# An antibody Fv against spider Dscam2

The target is Down syndrome cell adhesion molecule-like protein Dscam2, from Entelegynae spiders, and the sequence used may be a single domain. The site is mostly loops, with some strand and helix, and it mixes hydrophobic patches with charged side chains.

Target sequence: MLLRGPKFTLEPPPKVQFSNSSGTAIPCAADGRPTPVITWMKNEGQVIQDILGLRHVRHDGSLVFSPFSPDEYRADIHAATYRCIATNSVGAIASRDINVRASK

Starting Fv: VH: QITLKESGPTLVKPTQTLTLTCTVSGFSLSKPAVNWIRQPPGKALEWLGVIWFDDYTEYNAAFMSRLTITKDNSKNQVVLTMNNMDPVDTATYYCARFKILTDSPALDYWGQGTLVTVSS VL: DIQMTQSPSSLSASVGDRVTITCKASQDIYSKLAWYQQKPGKAPKLLIYDAKKLHTGVPDRFSGSGYGTDFTFTISSLQPEDIATYFCQQNLSLPWTFGQGTKLEIK

Co-folded model of the target and the binder:
């Protein structure tokens, strides 16, 4: 097989809750030929930017929410809808919407 | 006050395993990632690897077959293990943490460093 | 790996001089660049991150500029305590890599 469009091997669940003390990592993985690149988007908007210590995308494609103190809570990060996008030269696919909610 | 301090042996024989400990104070290992960097005498700094709050690690591919980074949050310690040491691995070894609340992973606090000499 | 080429390798200047150091990346790193100061026998200290943002507590005589591949670090008025080696570092992609340094001396 020379080329094949992306297909999720690990699609995130539709709801993710986590505590401010624990943080969480939301895995997303896909296969394809070439190997797809994982990116993350918020609310059908922009590809997200890293904010180290709050939210970032890991080398393995996971969306990571760091542990945070209650005064670091941000609704636009910690109470938002996200999607995982897998892309290669053949095509792109989007995950289901992931409703993310951190407890304060 | 944020501090990091490297400790371990200063002399290692070729083929032996180096173990260095970074002890941190003034911040929790549950938040900023901690990196290991080295500087051979008279040469540029080389990034070795990083450990994140959830024990996820990333290594420089040039060293990854020989490196392990672990941590113990309760002891405020990050440990570097580097197998099969060679005289070219002689360097000052630093631990350093990522600056948080930024989109650029700069290293805002460093330990004082420890010189490790690898010789027979 | 992204190569960081720094120039000059050494520089001698007088107190009060404006000092300029450049750093060139082998590929586009956008603004993902930091500058460090390392005094003899000491660990590096972060001066500038994200190409131009001053780290907390750093005197405003230090500044950075650039985007893409070409970056400049400036000391607007050199002070005696600024004797050090200065390094750039890219932090776009693994492995993070450093420039080879500029040794700054006072005449």
């Amino acid at each position: 097989m020379l080329l094949r469009g992306p297909k999720f091997t690990l699609e995130p669940p539709p709801k993710v809750q986590f505590s401010n003390s624990s943080g969480t990592a939301i895995p997303c993985a896909a296969d394809g030929r070439p190997t797809p690149v994982i990116t993350w988007m918020k609310n059908e908007g922009q590809v997200i930017q890293d904010i180290l210590g709050l939210r970032h995308v890991r080398h393995d494609g996971s969306l990571v929410f760091s542990p945070f103190s209650p005064d670091e809570y941000r609704a636009d990060i910690h109470a938002a809808t996200y999607r995982c996008i897998a892309t290669n030269s053949v095509g792109a696919i989007a995950s289901r919407d992931i409703n993310v909610r951190a407890s304060k | 006050q944020i501090t990091l301090k490297e400790s371990g042996p200063t002399l290692v024989k070729p083929t032996q395993t180096l173990t260095l400990t970074c002890t941190v104070s003034g911040f929790s290992l549950s938040k900023p990632a901690v990196n290991w960097i080295r500087q051979p005498p008279g040469k540029a700094l080389e990034w070795l690897g990083v450990i994140w709050f959830d024990d996820y690690t990333e290594y420089n591919a040039a060293f990854m077959s020989r490196l392990t980074i672990t941590k113990d949050n309760s002891k405020n310690q990050v440990v570097l293990t580097m197998n099969n040491m060679d005289p070219v691995d002689t360097a000052t070894y630093y631990c350093a943490r990522f600056k948080i609340l930024t989109d650029s992973p700069a290293l805002d606090y460093w330990g004082q460093g420890t010189l490790v000499t690898v010789s027979s | 790996d992204i190569q960081m080429t720094q120039s000059p390798s050494s520089l001698s200047a007088s107190v009060g001089d404006r000092v300029t150091i450049t750093c060139k990346a082998s590929q586009d790193i956008y603004s993902k660049l930091a500058w460090y100061q390392q005094k003899p026998g000491k660990a590096p200290k972060l001066l500038i991150y994200d190409a131009k943002k001053l780290h907390t507590g750093v005197p405003d005589r230090f500044s950075g500029s650039g985007y893409g591949t070409d970056f400049t670090f400036t000391i607007s008025s050199l002070q005696p305590e600024d004797i050090a080696t200065y390094f750039c570092q890219q932090n776009l992609s693994l492995p993070w890599t450093f420039g080879q340094g500029t040794k700054l001396e006072i005449k």

Binder residues carry H: for the heavy chain or L: for the light chain, while residues without a prefix, such as L52 or H56, belong to the target. Numbering runs sequentially along each chain. All structures and changes in binding described here are predictions, and none has been measured. Each trial modifies the parent sequence, meaning the best design so far.

## The heavy-chain loops facing L52 and P67

Q: Trial 1 makes H:K31->I in CDR-H1. The lysine forms a salt bridge with E72 and hydrogen bonds to the backbone of G53 and P67. How does isoleucine compare?

A: It scores far below the parent sequence, and no reliable binding pose emerges. Isoleucine's side chain has neither charge nor a hydrogen-bond donor, so the starting pose probably depends on these polar links.

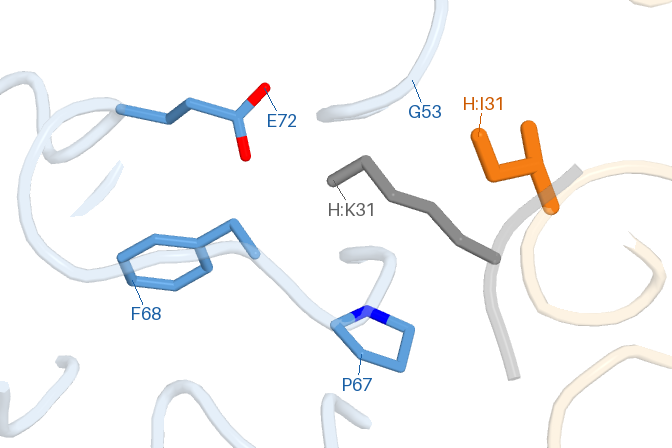
H:K31->I, with the old side chain in gray, the new one in orange, and target residues G53, P67, F68 and E72 in blue. Here and below, any dashes link polar atoms that lie close in one sampled model; the text goes by what most predictions agree on, which may be fewer bonds.

Q: Trial 2 is H:P32->R/H:P105->S. The first proline has no stable target contact, and the second, in CDR-H3, grazes L52. What happens?

A: The pair underperforms badly in silico and cannot be placed with confidence. Removing prolines may loosen the loops, but this trial cannot separate the two mutations.

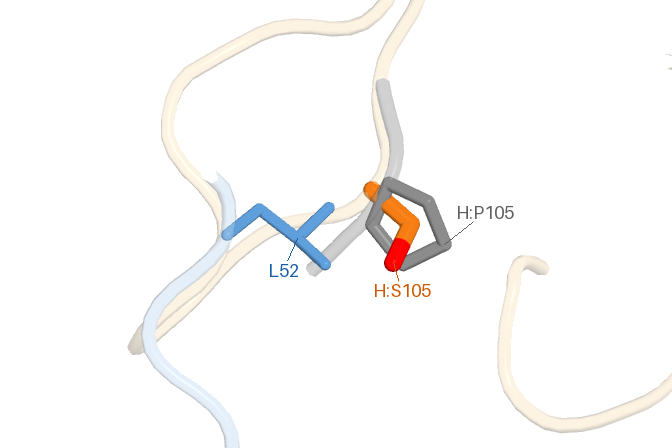
H:P105->S near L52, with the variant laid onto the parent's pose.

Q: Trial 3 tries H:E58->Q/H:L101->I. H:E58 in CDR-H2 brushes H59, while H:L101 in CDR-H3 rests against L54 and shares a backbone hydrogen bond with L52. What is the effect?

A: The variant is far inferior by the score, and its pose is uncertain. Isoleucine branches close to the backbone and might disturb the link to L52, though the lost charge could also matter.

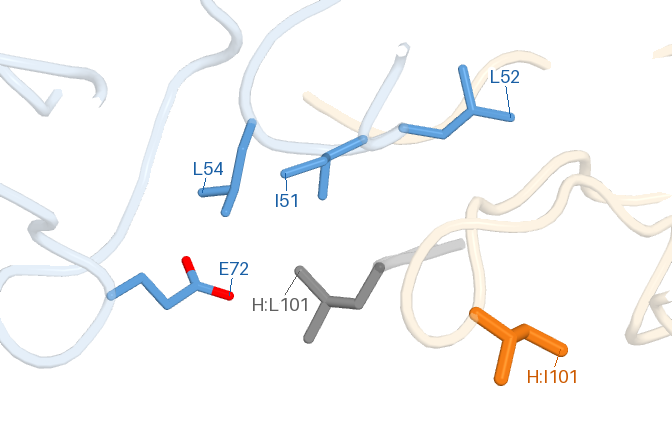
H:L101->I on the parent's pose, beside I51, L52, L54 and E72.

Q: Trial 4 makes H:P32->R alone, replacing a proline with no lasting target contact. How does it fare?

A: It falls far below the parent sequence by the score, with no dependable pose. This mutation could therefore account for trial 2. In this background, proline may shape CDR-H1, or arginine may not be accommodated.

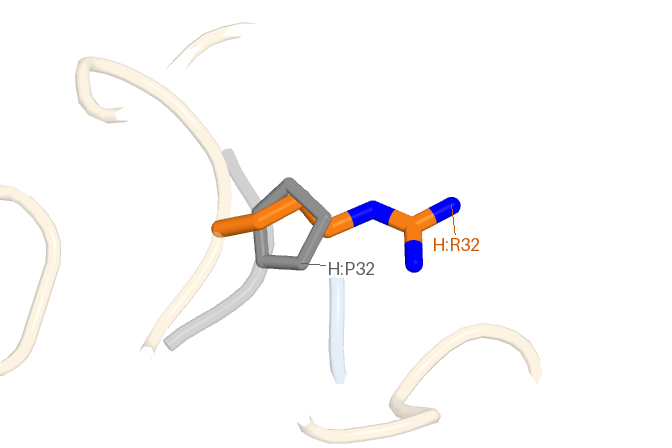
H:P32->R, laid onto the parent's pose.

Q: Trial 5 is H:T102->G in CDR-H3, where the threonine's backbone hydrogen bonds to that of L52. What does glycine do?

A: It greatly underperforms in silico, leaving the complex unresolved. Glycine retains the backbone groups but adds flexibility, which may unsettle the loop in its present surroundings.

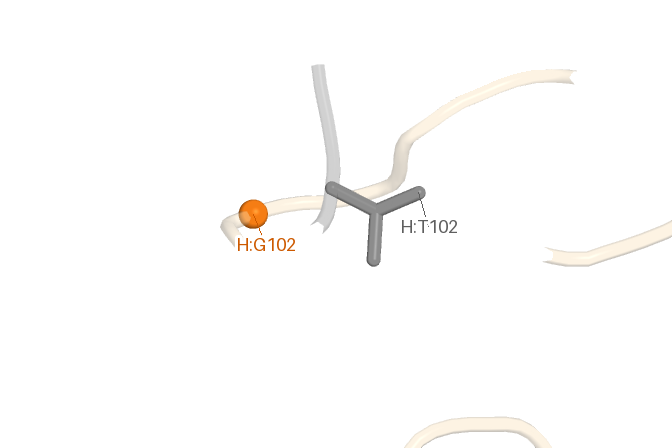
H:T102->G, superposed on the parent's pose.

Q: Trial 6 combines H:I100->V/H:T102->E. H:I100 lies against G53, and H:T102 makes the backbone link to L52. Where does the pair rank?

A: It scores far below the parent sequence and yields no trustworthy pose. Valine may reach G53 less well, or glutamate may be unwelcome near acidic D50, but neither effect is isolated.

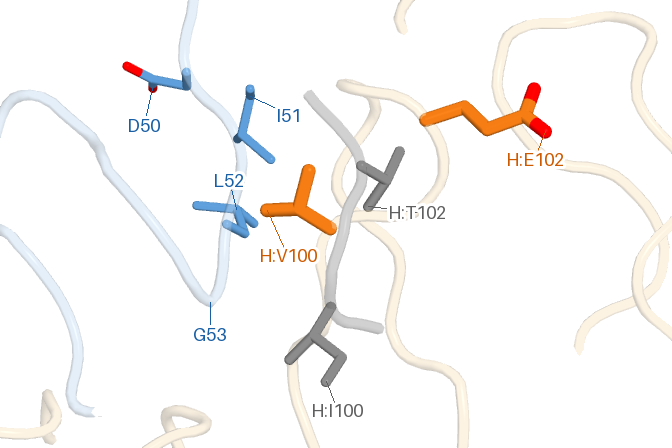
H:I100->V/H:T102->E on the parent's pose, with D50, I51, L52 and G53.

## CDR-H3 and CDR-L3

Q: Trial 7 makes H:T102->H/L:L94->Q. The threonine bonds to L52 through its backbone, and the CDR-L3 leucine just reaches H59. What follows?

A: The variant scores about level with the parent sequence and is not kept. Histidine preserves the backbone bond, and glutamine still skims H59. Elsewhere, H:E58 gains a hydrogen bond to the H59 backbone and H:F98 meets L52. Threonine itself thus seems dispensable.

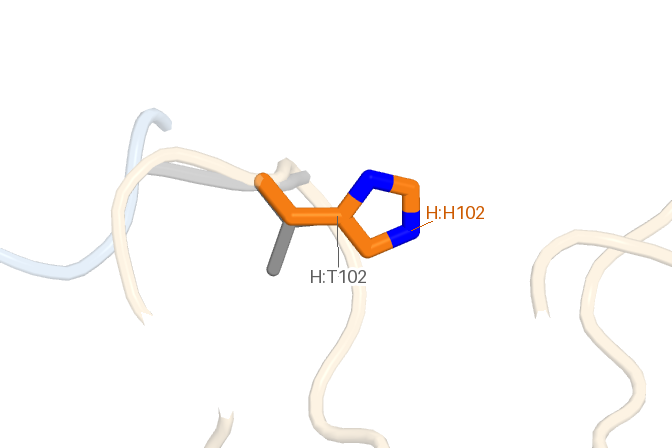
A close view of H:T102->H.

Q: Trial 8 pairs H:T102->G/L:W96->L. H:T102 has its backbone bond to L52, while L:W96 in CDR-L3 makes no consistent target contact. How does this compare?

A: It outperforms the parent sequence in silico, and both mutations are carried forward. The pose shifts: H:G102 has no regular partner, L:L96 lightly touches L52, H:F98 settles against L52, and H:F53 reaches G23. H:K31 now leans on P67, giving up its hydrogen bonds and salt bridge.

Comparison with trial 5 shows that L:W96->L makes the difference when glycine is present. Perhaps removing the bulky ring lets the loops rearrange around L52.

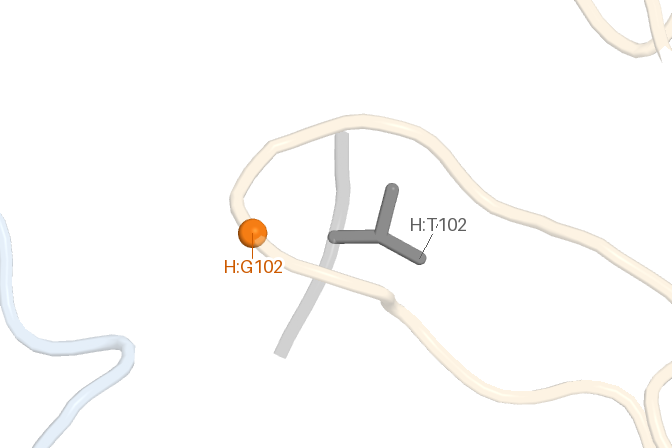
H:T102->G, with the earlier binder laid onto the variant's pose.

## The surface around R58, P67 and E72

Q: Trial 9 is H:S30->I/H:D54->M. H:S30 grazes P67, and H:D54 in CDR-H2 forms a salt bridge with R58. What is the result?

A: By the score it is far inferior, and no clear pose is predicted. Methionine cannot balance the charge of R58, a plausible cause, although the isoleucine may contribute.

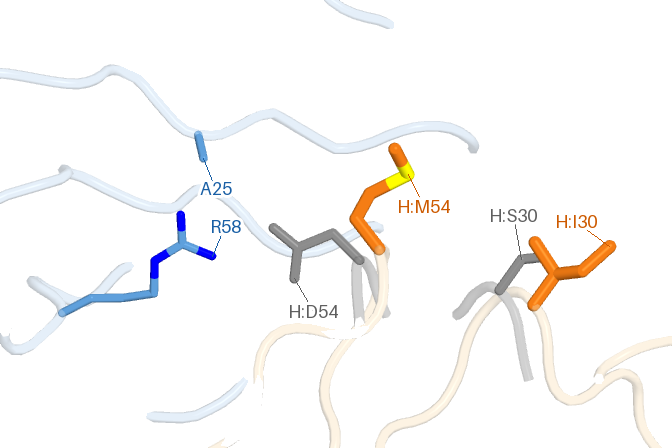
H:S30->I/H:D54->M on the parent's pose, with A25 and R58.

Q: Trial 10 tries H:F53->V/L:L94->F. The CDR-H2 phenylalanine covers G23, V64, S66 and P67, and the leucine now sits against L52. How does the pair do?

A: It underperforms by a wide margin in silico, with no convincing placement. Valine probably covers too little of the ring's patch, and the larger light-chain residue might crowd L52.

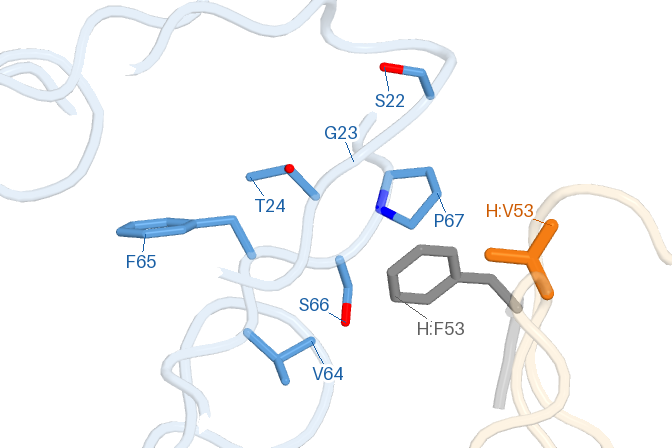
H:F53->V on the parent's pose, near G23, V64, S66 and P67.

Q: Trial 11 makes H:K31->R/H:P32->R. The lysine rests on P67, and the proline has no stable partner. What do two arginines bring?

A: The variant is superior by the score and becomes the parent sequence. H:R31 contacts S21 and P67, while H:R32 forms a salt bridge with E72. H:I100 gains contact with G53, and H:F98 leaves L52.

Pairing with E72 is a likely benefit. The contrast with trial 4 may reflect the shifted pose, the neighbouring arginine, or both.

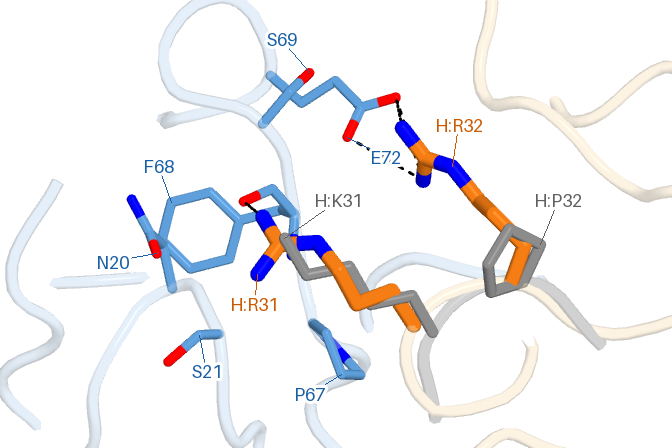
H:K31->R/H:P32->R among target residues including S21, P67 and E72.

Q: Trial 12 is H:R31->I/H:K99->G. The arginine lies along S21 and P67, and the CDR-H3 lysine forms a salt bridge with E72. What happens?

A: It scores far below the parent sequence, and its position on the target is unclear. Removing two positive charges near E72 may be costly, and glycine may also loosen CDR-H3.

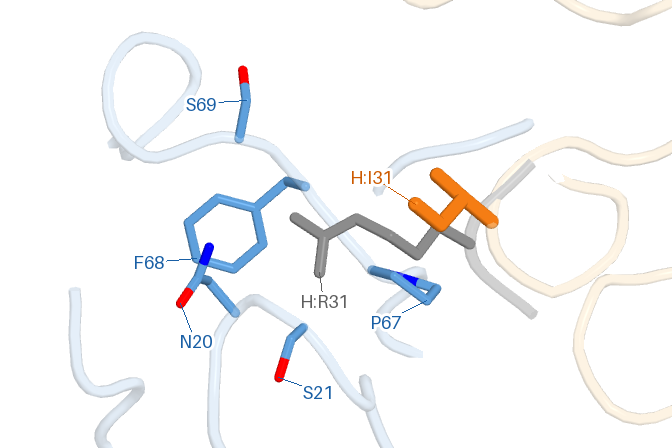
H:R31->I beside N20, S21, P67, F68 and S69.

## The L52 loop and the patch beside S21

Q: Trial 13 makes H:P105->S, replacing a proline that now presses against L52. How does serine compare?

A: It scores far above the parent sequence and is carried forward. H:S105 hydrogen bonds to the L52 backbone and H:F98 returns to L52, while H:W52 loses G53 and H:K99 loses its salt bridge with E72. Unlike proline, serine can donate a hydrogen bond, which probably suits this exposed backbone. In trial 2, H:P32->R or the earlier pose may have hidden any benefit.

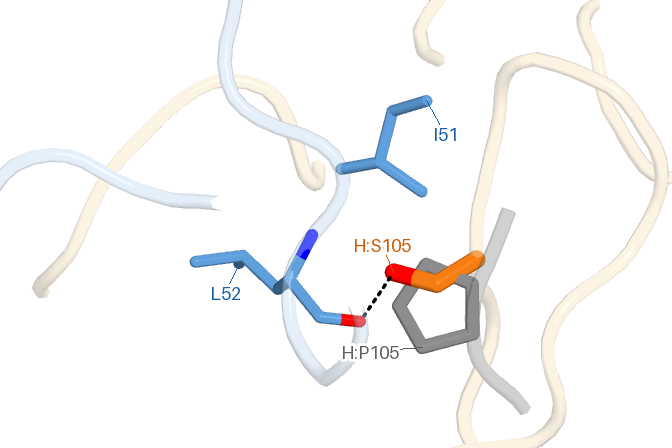
H:P105->S next to I51 and L52.

Q: Trial 14 is H:F53->T. The ring lies across V64, S66 and P67. What is the effect of threonine?

A: The variant is greatly inferior by the score and has no reliable pose. As trial 10 also suggests, a small branched side chain seems unable to replace the broad hydrophobic ring.

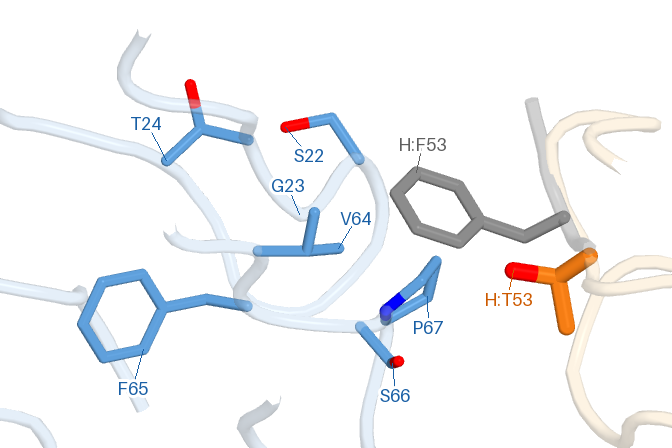
H:F53->T facing target residues including G23, V64, S66 and P67.

Q: Trial 15 combines H:L29->R/H:R31->I. The CDR-H1 leucine has no persistent target contact, and the arginine touches S21 and P67. Where does this land?

A: It roughly ties with the parent sequence, which stays. H:R29 brushes S21, and H:I31 finds no regular partner. H:R32 gains a hydrogen bond to the P67 backbone and H:F98 reaches G53, but H:W52 loses L52 and H:D103 approaches the like-charged D76. These changes may cancel, with the new arginine preserving the loop's charge.

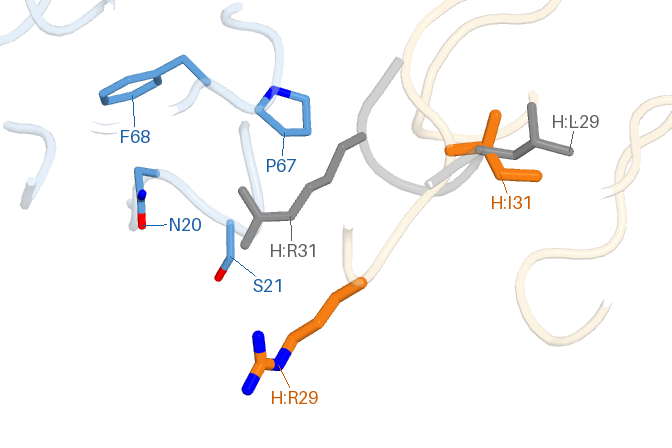
H:L29->R/H:R31->I near N20, S21, P67 and F68.

Q: Trial 16 tries H:R31->I/H:F53->Y. The arginine contacts S21 and P67, and the phenylalanine contacts V64, S66 and P67. How does it fare?

A: It underperforms heavily in silico. H:I31 keeps only P67, and H:Y53 holds S66 and P67 but loses V64, while H:W52 gains G53. Tyrosine's hydroxyl may fit the hydrophobic patch poorly, though the uncompensated loss of arginine could also be responsible.

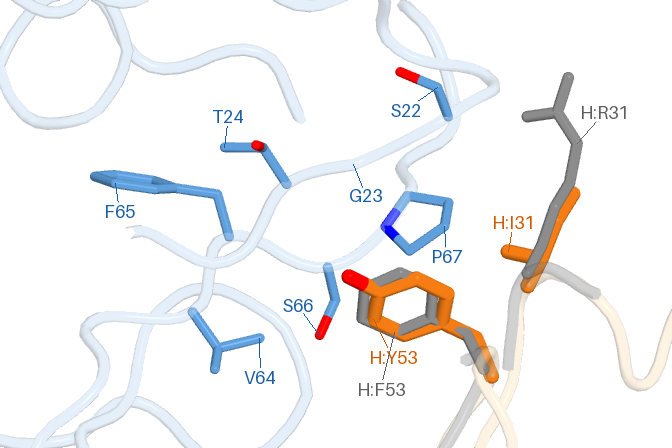
H:R31->I/H:F53->Y with target residues including V64, S66 and P67.

Q: Trial 17 makes H:S104->F in CDR-H3, where serine only skims I51. What does the ring change?

A: The score is essentially unchanged, and the mutation is not kept. H:F104 makes no lasting target contact, although H:D103 and H:S105 now rest against I51. The ring probably adds little to the interface.

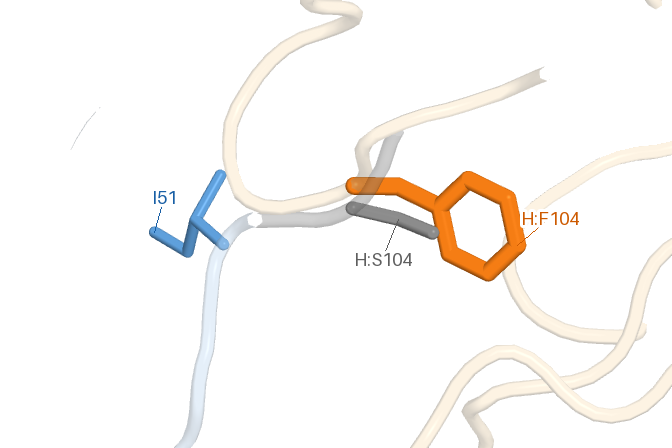
H:S104->F beside I51.

## The whole interface

The best design is the variant from trial 13, which scores far above the start. It carries H:K31->R/H:P32->R/H:T102->G/H:P105->S/L:W96->L, and its interface is predicted with confidence.

Final Fv: VH: QITLKESGPTLVKPTQTLTLTCTVSGFSLSRRAVNWIRQPPGKALEWLGVIWFDDYTEYNAAFMSRLTITKDNSKNQVVLTMNNMDPVDTATYYCARFKILGDSSALDYWGQGTLVTVSS VL: DIQMTQSPSSLSASVGDRVTITCKASQDIYSKLAWYQQKPGKAPKLLIYDAKKLHTGVPDRFSGSGYGTDFTFTISSLQPEDIATYFCQQNLSLPLTFGQGTKLEIK

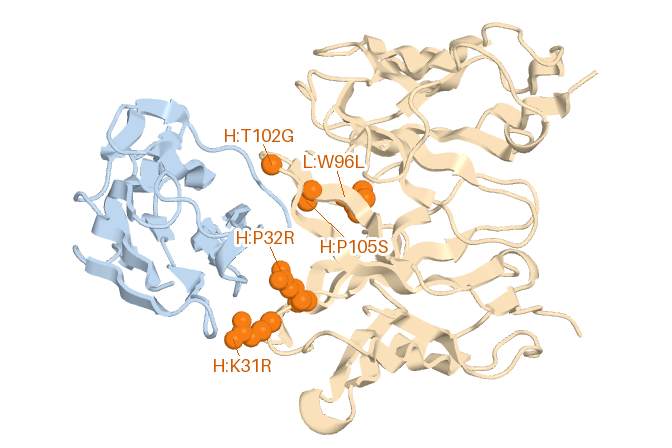
The final complex, with the target in pale blue, the binder in pale orange, and side chains that differ from the start as orange spheres.

The predictions favor a binder that surrounds L52 with hydrophobic side chains, here H:W52, H:F98 and L:L94, and offers its backbone a small polar partner, H:S105. Nearby, H:I100 spans I51, G53, L54 and E72. The patch of V64, S66 and P67 favors phenylalanine at H:53, while H:Y56 covers R58 and H59, and L:Y30 meets Q49.

Around these contacts, the favored design matches charges: H:R32 with E72, H:D54 with R58, and H:D103 with R74, which also hydrogen bonds to the H:G102 backbone. The long side chain of H:R31 reaches S21 and P67. Several of these roles rest on modelled contacts alone.

The predictions argue against shrinking H:F53 and, less directly, against removing the acid at H:54 or stripping positive charge from CDR-H1 without replacement. They also favor keeping mutations with their partners. H:G102 and H:R32 each score poorly alone in the starting design, and appear in superior variants only alongside L:L96 and, for H:R32, H:R31 as well.